# A nanobody against the GRAM domain of human oxidation resistance protein 1

Target GRAM domain sequence: EAFTEKFLKINCKYITSGKGTVSGVLLVTPNNIMFDPHKNDPLVQENGCEEYGIMCPMEEVMSAAMYK

Starting nanobody (VHH) sequence: EVQLVESGGGLVQPGGSLTLSCAASGFTSSPNIMAWYRQAPGKKRELVAGIFGSGRKKYMDSVKGRFTISRDNAKNSVYLQMNSLRAEDTAVYYCAALVLDDDSAFLYWGQGTLVTVSS

Predicted structure:
């Protein structure tokens, strides 16, 4: 049985280890977290999208917080 | 109208190999991310492998080195090559696609294909 789930896009920044931030879209599902980096981000242009894509199983998430 | 159709599941002996296919149709633009999930009886559906539009691939630790995800944009298809199969790989495998529009994200699911690894 195929089905579709709708989620909000969450624009956010991925904080890299010592290189600054990468802008992208965060999706949170019950099963995992995904981050799709924007192609136009300076670090993505420099290092490629492959470096900054994230898929993290929910079981591997250590903590979560929301800051404004 | 949007469809994801998995195929290639079956019964295989431990140590064996299978290739799963997912044919995608009805999308107005290519999905941003495509992925394989699996669900064993009594367990939560879990991410197995994913592939971004860039070609970046991600795998769960238990399948690294044994499974390979790939994408054929010309055939609008995604594949999961499964080698060195183990009994714990037994599950229904689902193809999933993430599509982003202006203010929303949509996660589409296929109907699943059963993989049984008999020991």
């Amino acid at each position: 049985e195929a089905f579709t789930e709708k989620f909000l896009k969450i624009n956010c920044k991925y904080i890299t280890s010592g290189k600054g931030t990468v802008s992208g879209v965060l999706l949170v599902t019950p099963n995992n977290i995904m981050f799709d980096p924007h192609k136009n981000d300076p670090l993505v242009q420099e290092n490629g999208c492959e470096e900054y894509g994230i898929m993290c199983p929910m079981e591997e998430v250590m903590s979560a917080a929301m800051y404004k | 109208e949007v469809q994801l159709v998995e195929s290639g599941g079956g019964l295989v002996q431990p140590g064996g190999s299978l290739t799963l296919s997912c044919a995608a149709s009805g999308f107005t633009s290519s999905p941003n991310i495509m992925a394989w999930y699996r669900q064993a009886p009594g367990k939560k559906r879990e991410l197995v492998a994913g592939i971004f539009g860039s070609g970046r691939k991600k795998y769960m630790d238990s399948v690294k080195g044994r499974f390979t995800i790939s994408r054929d944009n010309a055939k609008n298809s995604v594949y999961l090559q499964m080698n060195s199969l183990r009994a714990e790989d037994t599950a229904v495998y689902y193809c999933a696609a993430l599509v982003l529009d202006d203010d929303s994200a949509f996660l589409y699911w296929g109907q699943g294909t059963l993989v049984t690894v008999s020991s």

The site lay mostly on the target's strands. It included the stretch from F3 to K9, the hydrophobic side chains V25, L27, M34 and M55, the polar T29 and N32, and acidic residues such as D36, E50 and E59.

Computation, not experiment, supplied every structure and every verdict on whether a mutation strengthened, weakened or preserved binding. Each design was made from the incumbent, the best design up to that point. Mutated positions are always the binder's, and numbering is sequential along each chain instead of following an antibody scheme.

## The CDR2 loop

Design 1 combined G to Q at position 50 with S to Y at position 54. Relative to the start, predicted affinity was neither raised nor lowered. Neither nanobody could be placed reliably on the target, so there were no contacts to compare, and the start remained the incumbent.

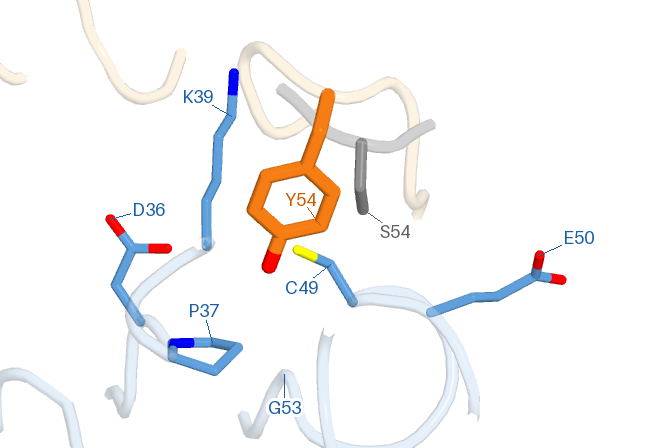
S to Y at position 54, with the old side chain in gray, the new one in orange and target D36, K39 and C49 among the residues in blue. Each close-up shows one of several predicted models, with close polar atoms joined by dashes; some don't hold up in repeat predictions, and the text doesn't count them.

In design 2, the expected effect of K to H at position 58 on affinity was essentially none. The binding mode stayed uncertain with either side chain, and lysine was retained.

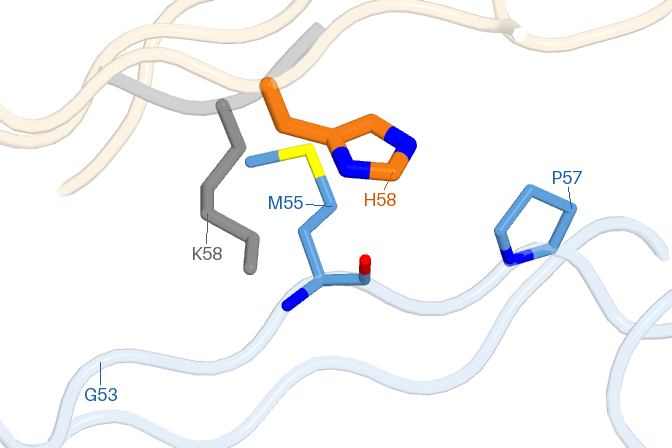
K to H at position 58, with target G53, M55 and P57.

What R to G at position 56 did in design 3 was boost predicted binding, making this the new incumbent. A credible pose appeared where there had been none, although G56 itself only grazed target E50. That contact hardly explained the gain. Glycine may have removed an obstructing side chain or allowed CDR2 a more suitable backbone shape.

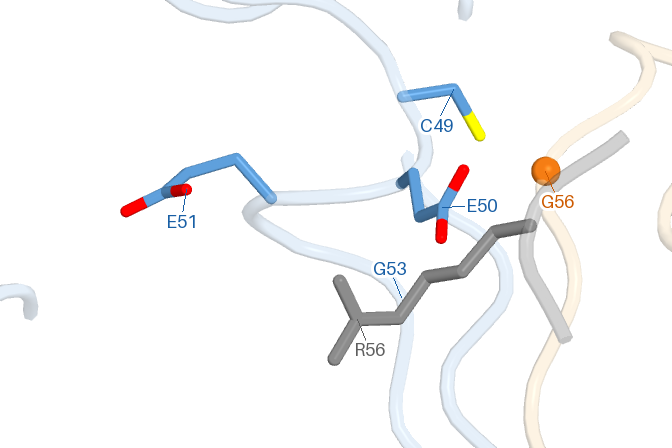
R to G at position 56, with target C49, E50, E51 and G53.

## CDR3, CDR2 and the target's strands

Modelled binding strength for design 4, with D to E at position 103 and Y to F at position 108, seemed level with the incumbent's. Either acid at 103 only brushed target K9, and either ring at 108 rested on target T4, suggesting that the tyrosine hydroxyl mattered little. Some packing appeared elsewhere, including binder I33 on target L27, but neither mutation was kept.

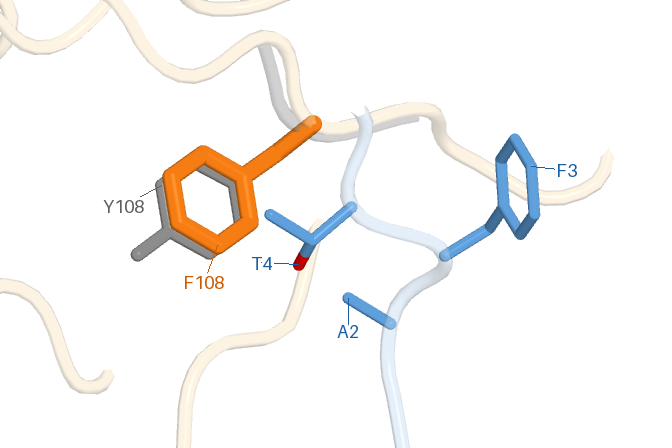
Y to F at position 108, with target A2, F3 and T4.

Design 5 carried L to I at position 98 and L to Y at position 107, and predicted binding improved. I98 lay against target M34, as leucine had. Y107 preserved the backbone hydrogen bond with target E5 and the packing on target F7, while also reaching target T29 and hydrogen bonding to target N32. Binder A105 gained packing on target L27. Tyrosine's longer reach and polar tip offered a plausible explanation, though its share could not be separated from that of I98. Both mutations were carried forward.

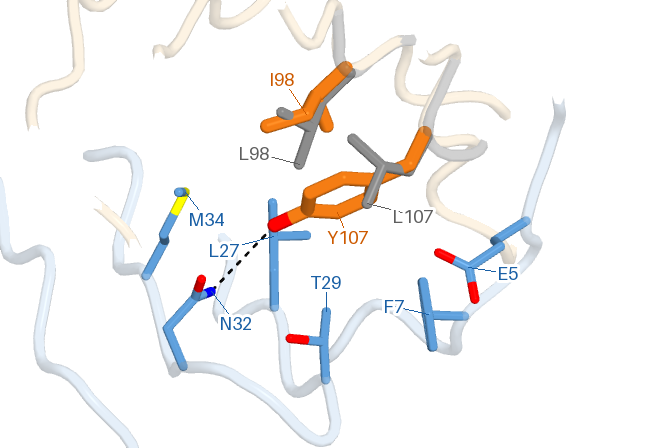
L to Y at position 107 and L to I at position 98, with target E5, F7, T29, N32 and M34.

Under K to Y at position 58 and Y to A at position 107, in design 6, computed affinity went down. K58 had donated hydrogen bonds to the backbone of target E50 and G53 and lain along target G53 and M55, whereas Y58 kept only the M55 contact. A107 still met target E5 and F7 but fell short of T29 and N32. Either loss could have been responsible, and the incumbent stood.

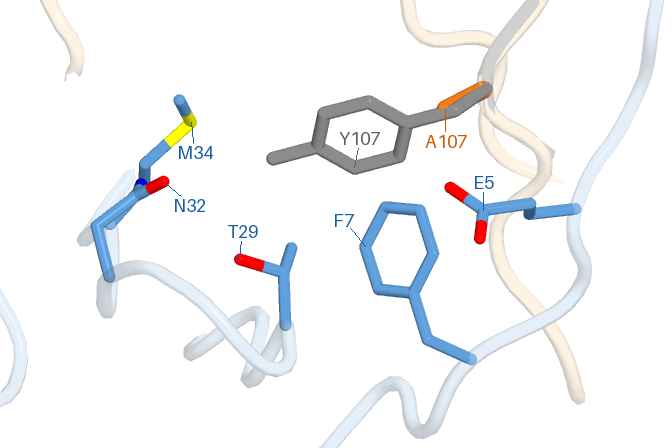
Y to A at position 107, with target E5, F7, T29 and N32.

Design 7 paired G to K at position 50 with A to D at position 105. Predicted affinity fell far below the incumbent's, and no reliable pose remained. G50 had sat at the fringe of target M55, while A105 had paired its backbone with target F7 and touched target L27. Both mutations put a larger, charged group beside a hydrophobic surface, where crowding or the cost of shedding water may have disrupted the fit. They were discarded.

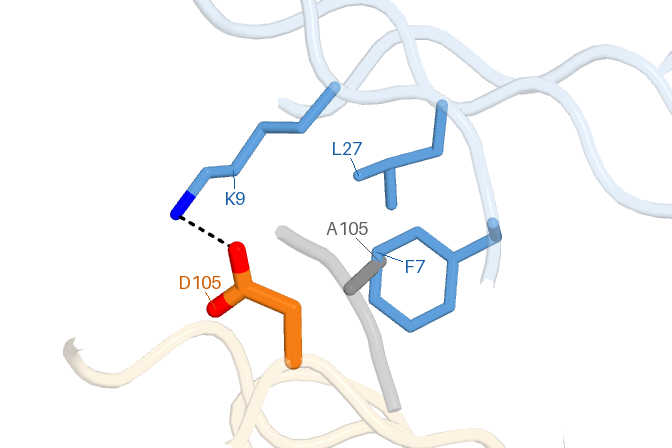
A to D at position 105, with target F7, K9 and L27.

In design 8, the predicted effect of G to F at position 50 and Y to E at position 108 was severely detrimental. The complex again could not be modelled with confidence, and the pair was dropped. A phenyl ring may not have fitted where glycine had approached target M55, and glutamate may have been a poor substitute for the ring that had covered target T4.

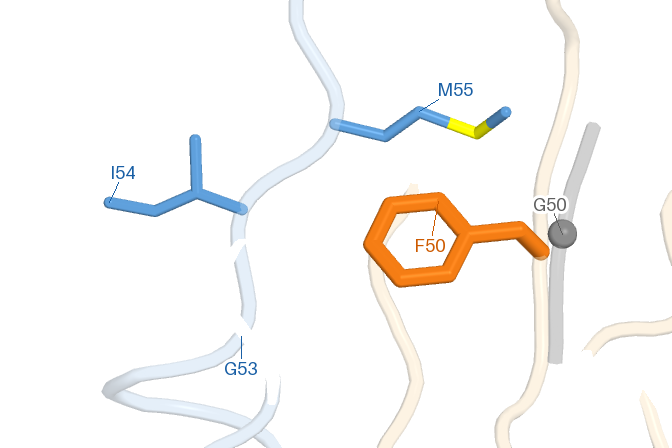
G to F at position 50, with target G53, I54 and M55.

What I to F at position 98 and Y to I at position 107 did in design 9 was leave predicted binding about as it was. F98 reached target F7 as well as M34. I107 gave up the hydrogen bond to target N32 but held the contacts with target E5, F7 and T29. This suggested that the hydrogen bond was dispensable, although the larger residue at 98 might have compensated. The incumbent was unchanged.

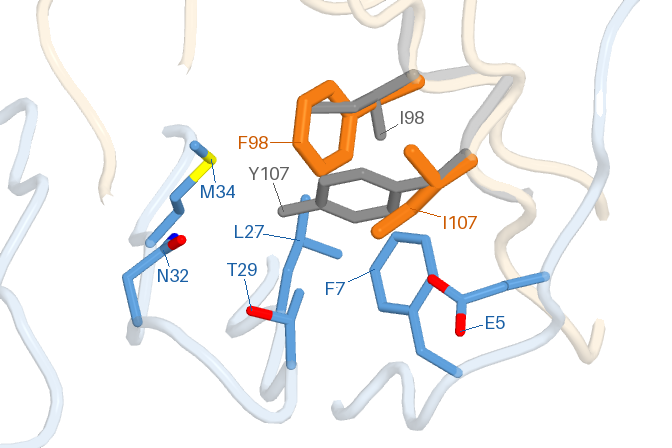
Y to I at position 107 and I to F at position 98, with target F7, T29, N32 and M34.

## Around target E50 and K9

Computed binding strength for design 10, with K to Y at position 57 and D to W at position 102, seemed on a par with the incumbent's. Y57 leaned on target E50, which lysine had only skimmed, and W102 turned a faint contact with target K9 into a hydrogen bond through its own backbone. Binder A105, however, lost its packing on target L27. The closer contacts brought no evident net benefit, and neither mutation was adopted.

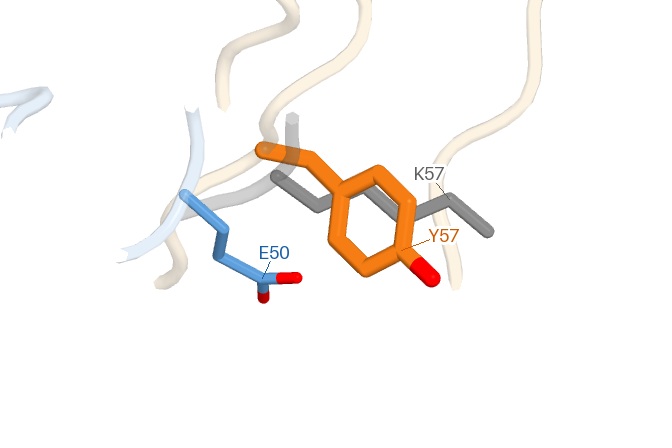
K to Y at position 57, with target E50.

Design 11 changed only D to Y at position 103, and predicted binding worsened. Both residues made just glancing contact with target L8 and K9, so local packing did not explain the result. Aspartate may have offered a longer-range attraction to target K9, which would fit the tolerance of glutamate in design 4. Farther away, the backbone of binder R45 lost a hydrogen bond to target N31. D103 stayed.

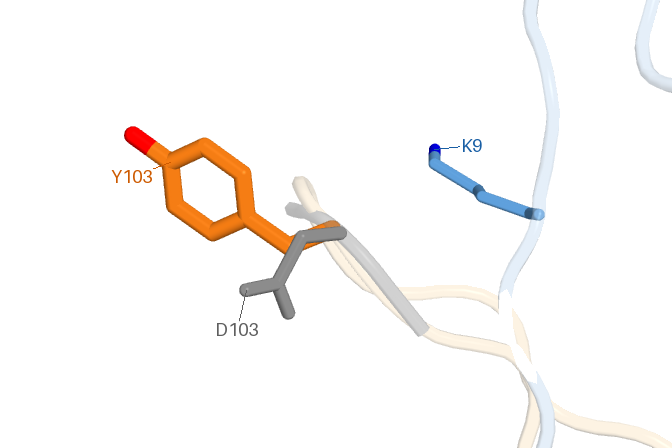
D to Y at position 103, with target K9.

## The target's E5 to F7 strand and the surface facing CDR2

Under G to M at position 50 and F to Q at position 106, in design 12, expected affinity dropped. M50 gained packing on target M34 and M55, and Q106 kept phenylalanine's contact with target K6 while adding a hydrogen bond to the backbone of target E5. However, binder I33, Y37 and F52 lost contacts with target M34, N32 and F35, respectively. Methionine may have wedged its neighbours away, consistent with designs 7 and 8, but position 50 was never changed alone. Neither mutation was retained.

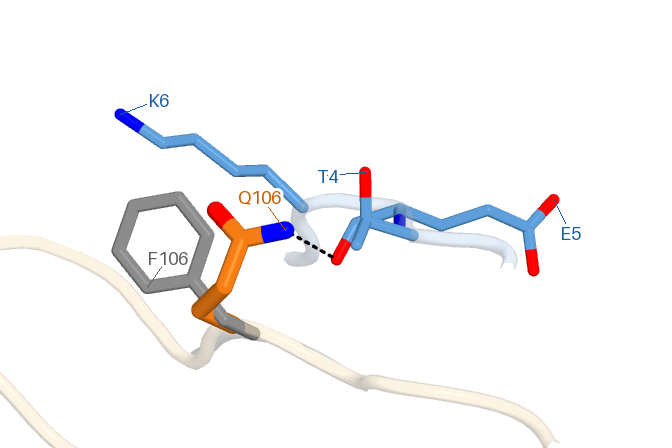
F to Q at position 106, with target T4, E5 and K6.

Design 13 combined S to N at position 54 with F to I at position 106. Relative to the incumbent, predicted affinity was raised, and both were carried forward. The direct partners stayed the same, target C49 for position 54 and target K6 for position 106. Elsewhere, binder K44 formed a salt bridge with target E59 and binder L100 settled against target D36, while binder S104 lost packing on target K6. Isoleucine favors extended backbones and may have suited this strand-pairing segment, but neither mutation could be credited individually.

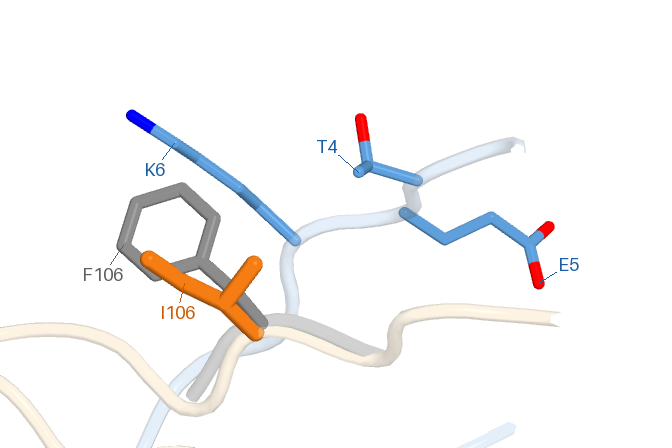
F to I at position 106, with target T4, E5 and K6.

In design 14, the computed effect of K to N at position 57 and Y to L at position 107 was detrimental, so the incumbent stood. Position 57 remained marginal to target E50. L107 lost target T29 and N32, and the salt bridge from binder K44 also disappeared. Together with designs 5, 6 and 9, this hinted that reaching target T29 mattered, since tyrosine and isoleucine did so and leucine and alanine did not. Each comparison, though, included a second mutation.

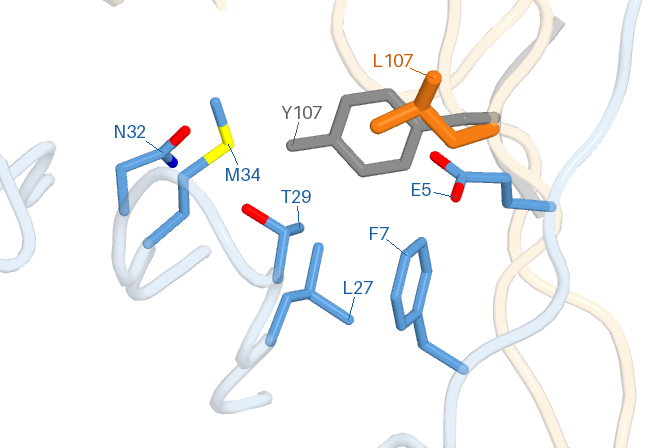
Y to L at position 107, with target E5, F7, T29 and N32.

## The loops at target D36, M55 and K6

What I to N at position 33 and F to G at position 52 did in design 15 was sharply reduce predicted binding, leaving no trustworthy pose. I33 had rested on target M34 and D36, and F52 had spanned target F35, D36, C49, G53 and M55. Making one polar and stripping the other of its ring probably dismantled a central hydrophobic contact. Both original residues were kept.

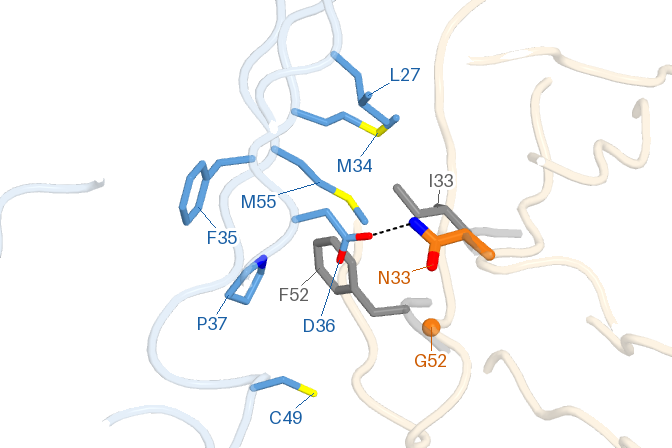
F to G at position 52 and I to N at position 33, with target M34, F35, D36, C49 and M55.

Modelled binding strength for design 16, with N to D at position 32 of the binder, seemed slightly higher than the incumbent's, and the mutation was adopted. Asparagine had scarcely met target D36, and aspartate put a like charge close to it, which would normally be unfavorable. A new hydrogen bond from the backbone of binder K57 to target E50 may have helped, but the local contact did not explain the small gain.

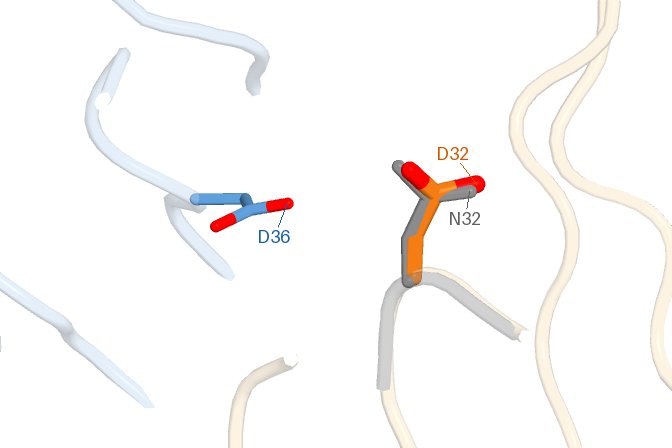
N to D at binder position 32, with target D36.

Design 17 carried K to Q at position 58 and S to Y at position 104, and predicted binding held. Q58 kept the hydrogen bond to target G53 and the packing on G53 and M55, added target I54, and lost the bond to target E50. Y104 lay against target K6, which serine had only grazed, while binder F52 lost target C49. Gains and losses apparently balanced, and neither mutation was taken up.

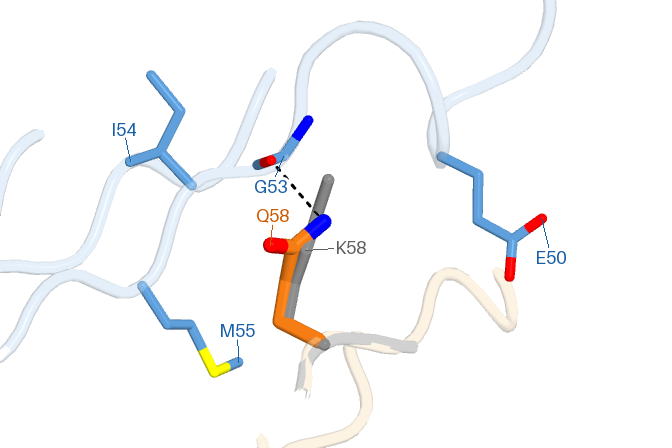
K to Q at position 58, with target E50, G53, I54 and M55.

## The whole interface

Design 16 was the best overall, with this sequence: EVQLVESGGGLVQPGGSLTLSCAASGFTSSPDIMAWYRQAPGKKRELVAGIFGNGGKKYMDSVKGRFTISRDNAKNSVYLQMNSLRAEDTAVYYCAAIVLDDDSAIYYWGQGTLVTVSS

It differed from the start by D32, N54, G56, I98, I106 and Y107. Its predicted binding was far better than the start's, and confidence in its modelled interface was moderate.

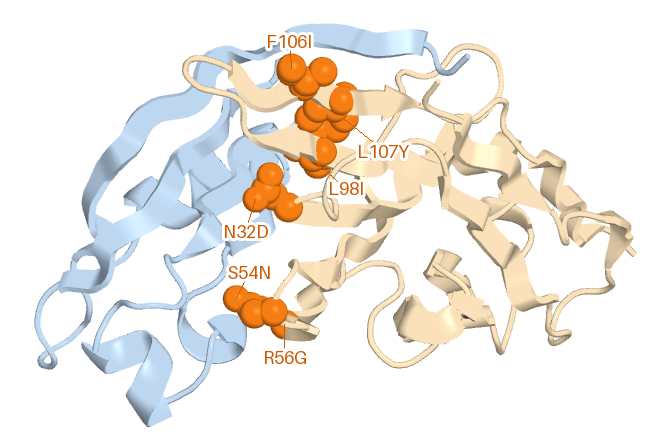
The final complex, with the target in pale blue, the binder in pale orange and side chains that differ from the start as orange spheres.

The predictions favored a binder that paired its backbone with the target's strand, through A105, Y107 and W109 opposite target F7, E5 and F3. Along that segment they favored a residue at 107 able to reach target T29, with isoleucine at 106, an aromatic ring at 108 and a hydrophobic residue at 98 against target M34. On the neighbouring surface, they favored hydrophobic I33 and aromatic F52 over target M34 to D36, glycine at 56, and a flexible hydrogen bond donor such as lysine or glutamine at 58.

They disfavored replacing the acid at 103 with tyrosine. On the less direct evidence of paired mutations, they also argued against bulk at 50, negative charge at 105 or 108, and loss of the hydrophobic side chains at 33 and 52.